User: How can an antibody grip a surface of β-strands, where greasy side chains lie among charged ones and backbone groups need hydrogen-bond partners? The target is the putative sporulation protein YqfC from Eubacteriales.

Target: MNVPGDVLYGDVLVRLSGNREAIIENYKGILLYTPEEIAVACKKFTLRFCGEHMHIQYFSGSDMKVIGTIETITYVSNGDLCF

Starting Fv: VH: QVQLVQSGAEVKETGESLNISCKVSGNSYTYYYISWVRQMPGNGLEWMGRIDPDDSGTNYRPSFQGHVTISADKSTSTAYLQWRSLKASDTAMYYCARDAIAIFGGGIDYISPYIWGQGTMVTVSS VL: EIVMTQSPLTLPVTPGAPASISCRSSQSLLNDFGLNLLDWYLQKPGQSPQLLIYLASNRLSGVPDRFSGSGSGTDFTLKISRVEAEDVGVYYCMQSLELDDFGQGTRLEIK

Predicted complex (target, then binder):
Amino acid sequence: MNVPGDVLYGDVLVRLSGNREAIIENYKGILLYTPEEIAVACKKFTLRFCGEHMHIQYFSGSDMKVIGTIETITYVSNGDLCF
Amino acid sequence: QVQLVQSGAEVKETGESLNISCKVSGNSYTYYYISWVRQMPGNGLEWMGRIDPDDSGTNYRPSFQGHVTISADKSTSTAYLQWRSLKASDTAMYYCARDAIAIFGGGIDYISPYIWGQGTMVTVSS
Amino acid sequence: EIVMTQSPLTLPVTPGAPASISCRSSQSLLNDFGLNLLDWYLQKPGQSPQLLIYLASNRLSGVPDRFSGSGSGTDFTLKISRVEAEDVGVYYCMQSLELDDFGQGTRLEIK
Repeated sequence: MNVPGDVLYGDVLVRLSGNREAIIENYKGILLYTPEEIAVACKKFTLRFCGEHMHIQYFSGSDMKVIGTIETITYVSNGDLCF
Repeated sequence: QVQLVQSGAEVKETGESLNISCKVSGNSYTYYYISWVRQMPGNGLEWMGRIDPDDSGTNYRPSFQGHVTISADKSTSTAYLQWRSLKASDTAMYYCARDAIAIFGGGIDYISPYIWGQGTMVTVSS
Repeated sequence: EIVMTQSPLTLPVTPGAPASISCRSSQSLLNDFGLNLLDWYLQKPGQSPQLLIYLASNRLSGVPDRFSGSGSGTDFTLKISRVEAEDVGVYYCMQSLELDDFGQGTRLEIK
């Protein structure tokens, strides 16, 4: 099993299954959680998921799974969320 | 799209009971809280309290504790704000809101009104 | 209870000009995770309030980029870089560290 760079440096890892599922690893926290917007704090930026009927199926330590209809994923800095 | 639809305007007299409702629609399976916010005529916003519809746990602003009851019916996705005996000072616009949350230390660390209902005007005359 | 004090209470602005609204809290709104639990809302005439900025500086999806929030601890600012007619209404800050407390509101007017 390979150890990706995110384990060594704390980089966030996102794995997508189509537009219906995302698995996020090595995140710091969830800044906003609504069905239309999930903002995930990471070490160097915020990942912003926008879509419809989104929810977090599970989260633990540094892992979580988002399911729903994911329309956009944006890298955001300084806490400024795109629209 | 999640929407909150509140019951219609009420005209009541001092001493009457009242139950106003807030229905959440839009097929949400996401964990959420519902807040109630009062706006007296010509005045600003006052947060009254919130409820977790899953376990009926409530938090009230102390000044509203014992004066109103916040409740929810999970099976109908409806929250309620109730008075046993209205006062003239209860005349106000009442909003419900679905709260946004943040999770940072393994639990919910931030809860803030996000999606708002249209408001229910309550007029209480003596 | 955390006292939230806004200034000015009424803010007349020429269209296209910048606007700045101050919010001060009676105690720090910074939590143990470094988050400032301060939000900004707009209530347009005849409408329900709407969330603009969460956690001091994060603009909600759909809010124009002319809106920005800043500040930390006890002093916070909402800025509008170029005021438009649709920005008219009452702006509220709100703390969410201990329950919720709104500021008294700032009424933005076009002059």

Advisor: The starting design combines backbone pairing with packing. With each chain numbered sequentially, heavy-chain Ile101 and Ile103 in CDR-H3 pair with the backbone of target Tyr33 and Ile30, while light-chain Tyr54 covers target Leu31 and Leu32. All structures and binding effects here, however plausible, are computed rather than measured.

User: The first round combines heavy-chain I101L and G107E in CDR-H3 with light-chain N58R in CDR-L2. Of the old residues, only Ile101 holds a contact, with target Tyr33. What's the predicted effect?

Advisor: Positive, so this becomes the parent for further mutations. Heavy-chain Leu101 preserves the pairing and packing. Light-chain Arg58 hydrogen-bonds to the backbone of target Asn78, and light-chain Leu35 now meets target Leu81. These additions may explain the gain, though no mutation is isolated.

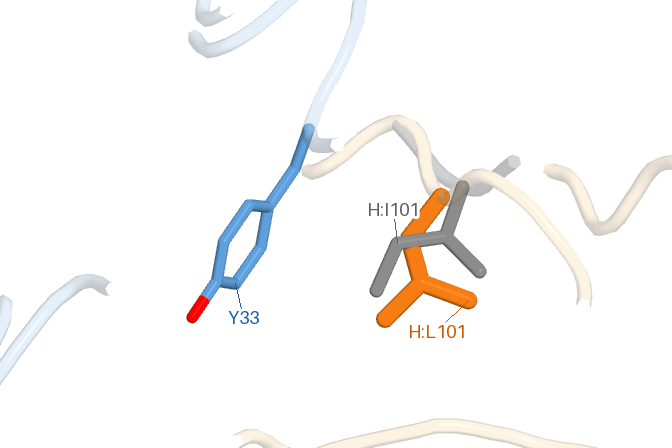
Heavy-chain I101L beside target Tyr33, with the old side chain gray, the new one orange and the target blue. Dashes in these pictures mark polar contacts in a single prediction; the text goes by what most predictions agree on, which may be fewer bonds.

User: Next come heavy-chain G26F, Y29H and L101P. In CDR-H1, Gly26 grazes target His53 and Tyr29 target His55, while Leu101 pairs with target Tyr33. Will the target be bound less tightly?

Advisor: Yes, less tightly in the prediction, so the parent stays. Both CDR-H1 contacts vanish, and heavy-chain Phe104 leaves target Lys28. Heavy-chain Pro101 loses the backbone bond, plausibly because proline has no amide hydrogen and suits strand pairing poorly.

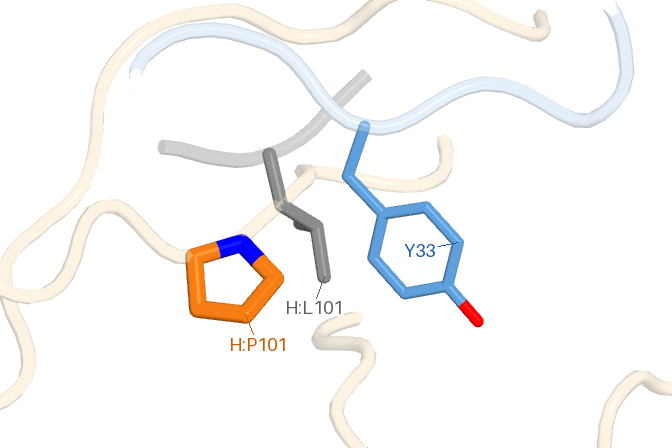
Heavy-chain L101P beside target Tyr33.

User: Heavy-chain Ala100 in CDR-H3 brushes target Leu32, Tyr33 and Thr34. Does A100M reduce affinity?

Advisor: Yes, predicted affinity falls, and the mutation is dropped. No reliable bound structure emerges, so crowding by the longer methionine is only a guess.

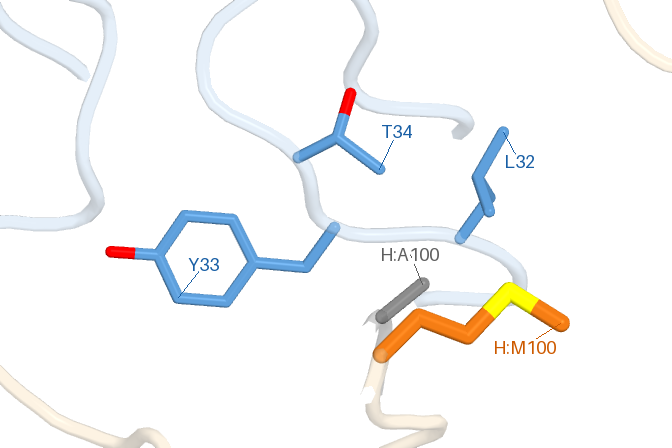
Heavy-chain A100M near target Leu32, Tyr33 and Thr34.

User: Consider heavy-chain Y29L and Y110P with light-chain R58W. The tyrosines skim target His55 and Leu31, respectively, and the arginine bonds to target Asn78. Is this worth synthesizing for tighter binding?

Advisor: Probably not; predicted binding looks unchanged, and the parent stands. Heavy-chain Leu29 rests against target Tyr33, Pro35 and His55, and light-chain Trp58 against target Leu31, Thr46 and Val76. Losses, including hydrogen bonds to target Asn78 and Glu36, may cancel the gains.

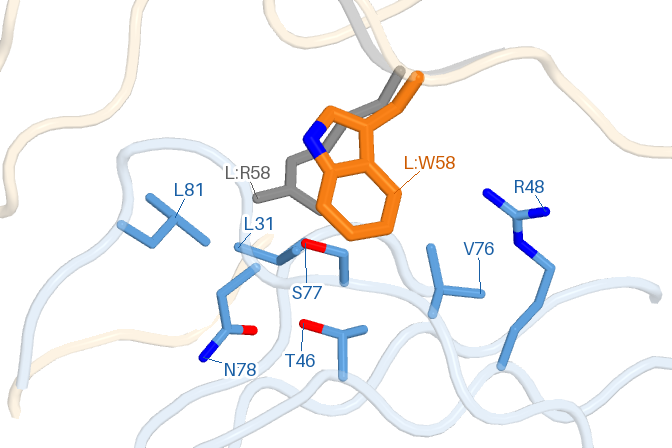
Light-chain R58W among target Leu31, Thr46, Val76 and Asn78.

User: What would you expect from heavy-chain Y29H with light-chain L35R and R58Y? The old residues touch target His55, Leu81 and Asn78, in that order.

Advisor: Expect much weaker binding, so none is kept. The complex cannot be modelled with confidence. Putting a charge in CDR-L1 against greasy target Leu81 could be costly, but the three effects are inseparable.

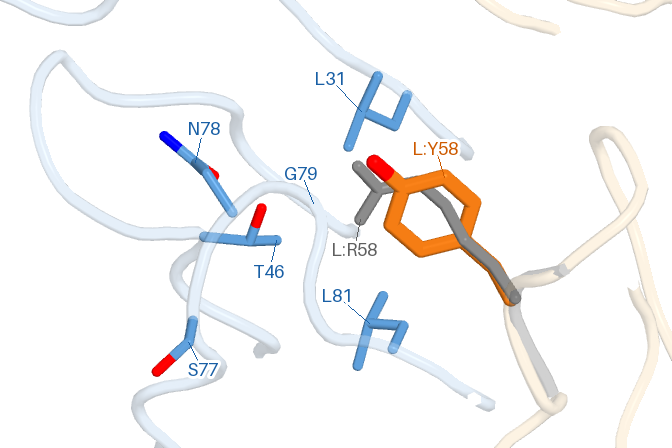
Light-chain R58Y near target Leu31, Thr46, Asn78 and Leu81.

User: Heavy-chain Thr30 in CDR-H1 just reaches target Tyr33. What's the effect of T30P?

Advisor: Positive, by prediction, and it is carried forward. The proline lightly contacts target Tyr33, His55 and Ile56, and heavy-chain Tyr29 settles against target His53. The ring may stiffen the loop in a useful shape.

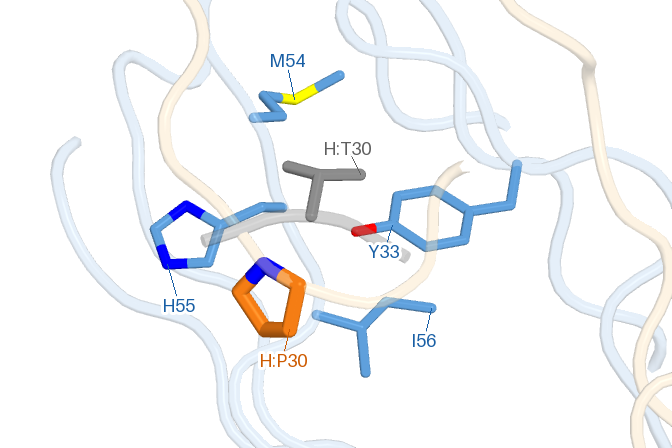
Heavy-chain T30P near target Tyr33, His55 and Ile56.

User: Now take heavy-chain Y29S and light-chain F33Y. The old tyrosine lies against target His53 and His55; the CDR-L1 phenylalanine grazes target Leu81. Will binding be less tight?

Advisor: Yes, it is predicted to loosen, and the parent remains. The serine hydrogen-bonds to target Tyr33, and the new light-chain tyrosine still only grazes target Leu81. In this parent, the bond may not repay the lost histidine packing.

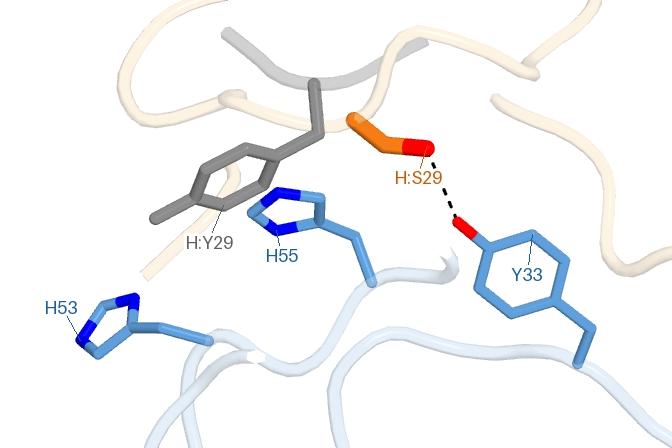
Heavy-chain Y29S near target Tyr33, His53 and His55.

User: Heavy-chain Asp55 in CDR-H2 has no stable target contact. Does D55N reduce affinity?

Advisor: No, computed affinity stays about level, and the mutation is not adopted. Asparagine also sits clear of the target. Contacts with target His53 and the Leu31 backbone lapse elsewhere, without evident cost.

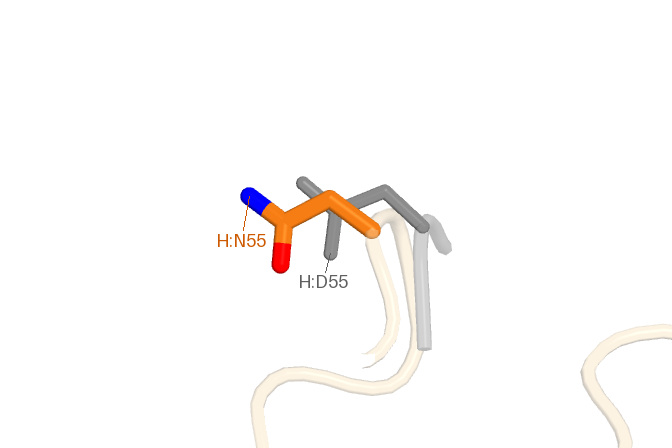
Heavy-chain D55N, with no target residue close enough to draw.

User: Are heavy-chain G26P and R98H plus light-chain F33L worth making? The glycine has a backbone hydrogen bond with target His53, the CDR-H3 arginine leans on target Pro35, and the phenylalanine skims target Leu81.

Advisor: Probably not; modelled binding is about the same, so the parent stays. The bond to target His53 goes, but histidine and leucine preserve the other two contacts, which may be enough.

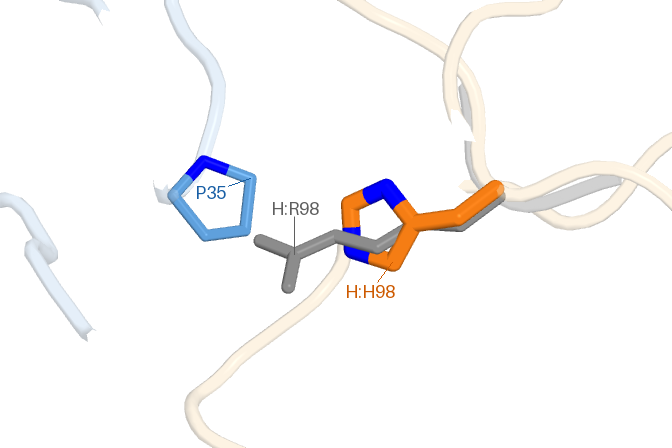
Heavy-chain R98H beside target Pro35.

User: Heavy-chain Tyr31 in CDR-H1 lies against target Ile56 and Phe59. What would you expect from Y31I?

Advisor: Expect weaker binding, likely, and no change of parent. Isoleucine holds no lasting contact here, perhaps because the shorter side chain cannot reach that hydrophobic patch from this version of the loop.

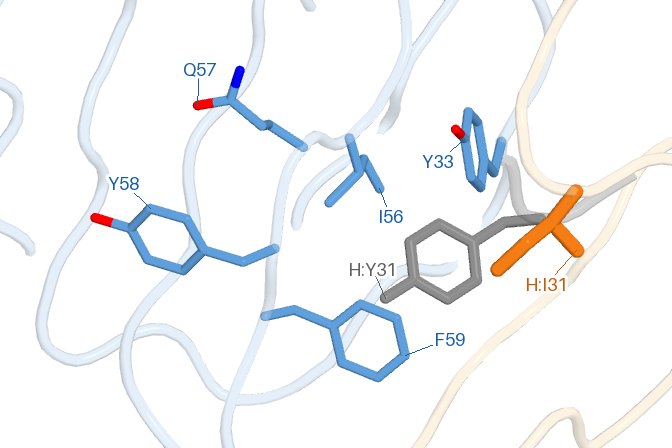
Heavy-chain Y31I near target Ile56 and Phe59.

User: In CDR-L2, light-chain Leu55 presses on target Leu31, and light-chain Ser61 makes a backbone hydrogen bond to target Glu37. What's the effect of L55M with S61P?

Advisor: Negative, as computed, so both are dropped. Methionine keeps the packing, but proline merely rests against the glutamate. Losing the backbone amide hydrogen is a likely cause, although contacts with target His53 and the Leu31 backbone also disappear.

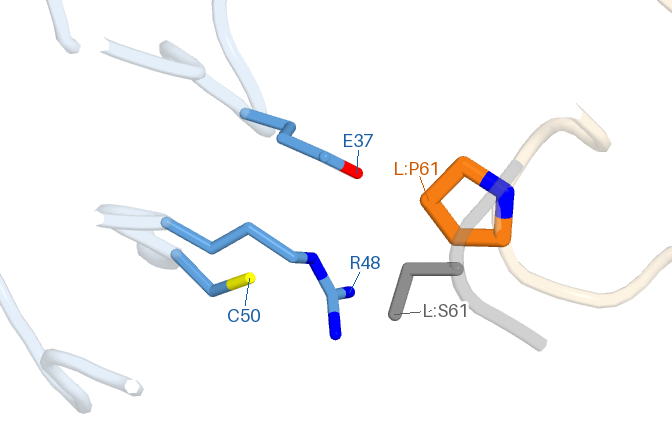
Light-chain S61P near target Glu37, Arg48 and Cys50.

User: Light-chain Leu35 sits against target Leu81. Will the target be held less tightly after L35N?

Advisor: Yes, the predicted hold weakens, and leucine stays. Asparagine only brushes target Leu31 and Leu81, while heavy-chain packing against target His53 and Phe83 is lost. A polar amide probably suits this greasy spot poorly.

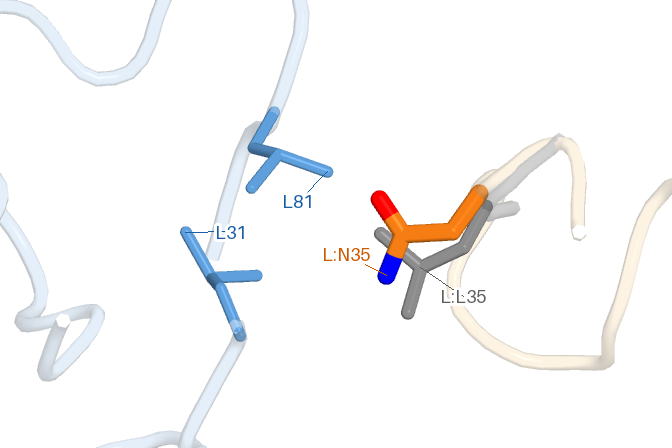
Light-chain L35N near target Leu31 and Leu81.

User: Do heavy-chain G106V and light-chain Y54L reduce affinity? The CDR-H3 glycine skirts target Phe59, Ser60 and Gly61; the framework tyrosine covers target Leu31 and Leu32.

Advisor: Yes, predicted affinity drops sharply, and neither is kept. There is no trustworthy structure to explain it. Valine might strain the loop, or leucine might cover less than the aromatic ring.

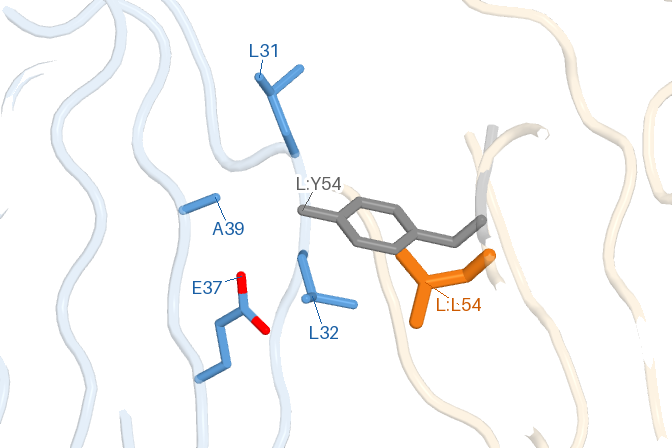
Light-chain Y54L near target Leu31, Leu32 and Glu37.

User: Is a variant with heavy-chain S28D and Y110S plus light-chain F33Y worth synthesizing? The CDR-H1 serine has no stable contact, the CDR-H3 tyrosine now bonds to the backbone of target Leu31, and the phenylalanine grazes target Leu81.

Advisor: Yes, likely worth it: predicted binding improves, making this the parent. The contacts don't explain why. Neither new heavy-chain residue engages the target, the light-chain contact stays marginal, and heavy-chain Ala102 leaves target Leu31.

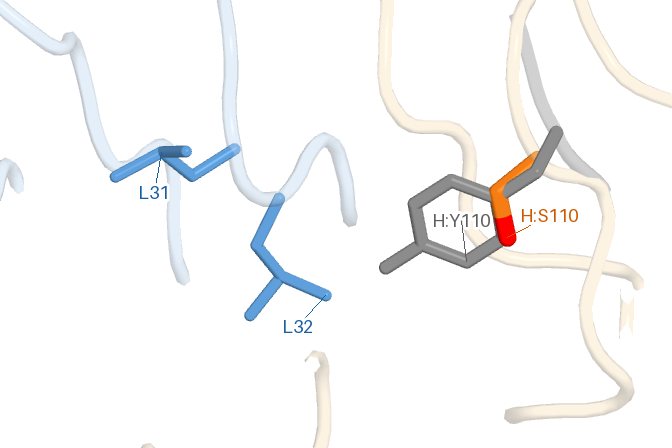
Heavy-chain Y110S near target Leu31 and Leu32.

User: Heavy-chain Tyr29 now rests on target His55. What would you expect from Y29S in this parent?

Advisor: Expect stronger binding, probably, and it is retained. Serine again hydrogen-bonds to target Tyr33, but now heavy-chain Asp28 takes over the packing against target His55. That handover may explain the different result.

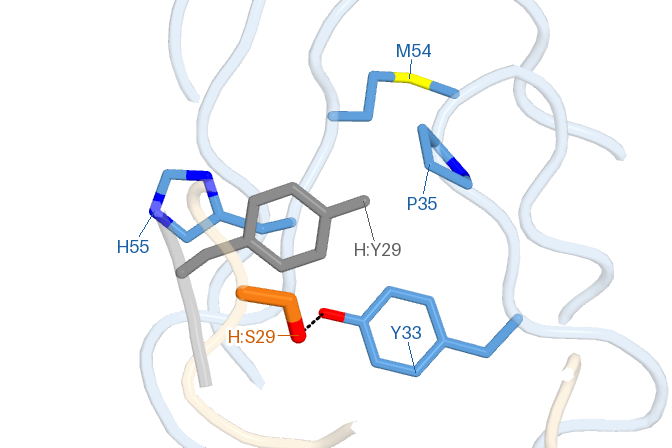
Heavy-chain Y29S near target Tyr33, Pro35 and His55.

User: What's the effect of heavy-chain Y31I with light-chain D100N? The tyrosine contacts target Ile56 and Phe59; the CDR-L3 aspartate has no steady target partner.

Advisor: Positive in the prediction, and both are kept. This time isoleucine reaches target Phe59, while asparagine stays off the interface. The altered CDR-H1 may position isoleucine better, or removing the light-chain charge may help.

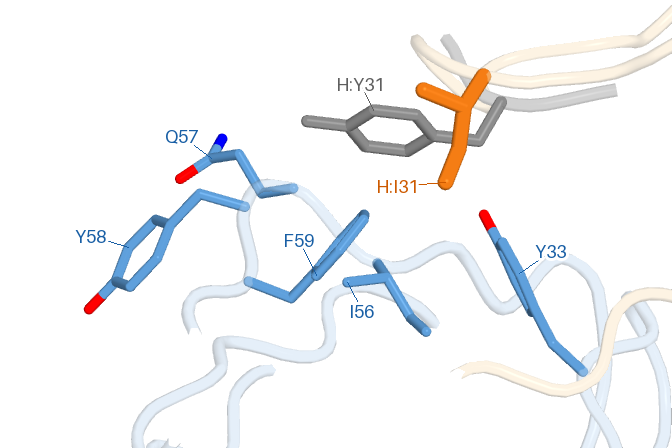
Heavy-chain Y31I near target Tyr33, Ile56 and Phe59.

User: Which design comes out best overall?

Advisor: This latest one, with a confidently modelled interface and far better predicted binding than the start. It carries heavy-chain S28D, Y29S, T30P, Y31I, I101L, G107E and Y110S, and light-chain F33Y, N58R and D100N.

Final Fv: VH: QVQLVQSGAEVKETGESLNISCKVSGNDSPIYYISWVRQMPGNGLEWMGRIDPDDSGTNYRPSFQGHVTISADKSTSTAYLQWRSLKASDTAMYYCARDALAIFGGEIDSISPYIWGQGTMVTVSS VL: EIVMTQSPLTLPVTPGAPASISCRSSQSLLNDYGLNLLDWYLQKPGQSPQLLIYLASRRLSGVPDRFSGSGSGTDFTLKISRVEAEDVGVYYCMQSLELNDFGQGTRLEIK

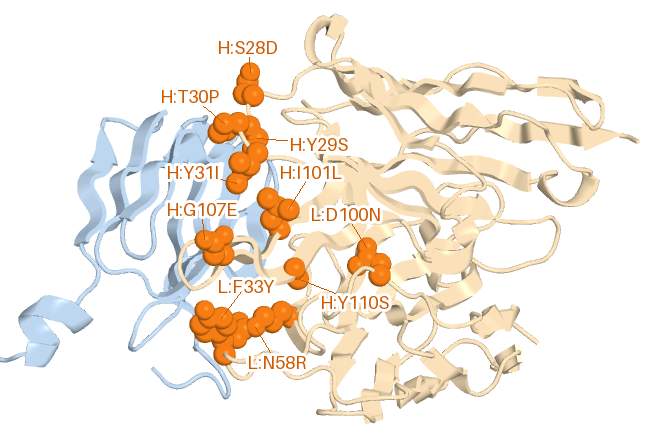
The final complex, with the target pale blue, the binder pale orange and side chains that differ from the start as orange spheres.

User: What does this target want from a binder?

Advisor: The predictions favor backbone pairing surrounded by hydrophobic packing. Heavy-chain Leu101 and Ile103 supply both at target Tyr33 and Ile30. Heavy-chain Phe104 and light-chain Leu35, Tyr54 and Leu55 gather aromatic and aliphatic side chains around target Leu31. Heavy-chain Tyr114 and light-chain Ser61 and Arg58 add hydrogen bonds to target Glu36, Glu37 and Asn78, respectively.

In heavy-chain CDR-H1, they favor proline at 30, with serine at 29 and isoleucine at 31 appearing in improved designs only alongside other changes. They disfavor methionine at heavy-chain 100 and polar residues at light-chain 35. Less certainly, since these mutations come in combinations, they argue against proline at heavy-chain 101 or light-chain 61, where the backbone bonds to the target, and against replacing heavy-chain Gly106 and light-chain Tyr54 together.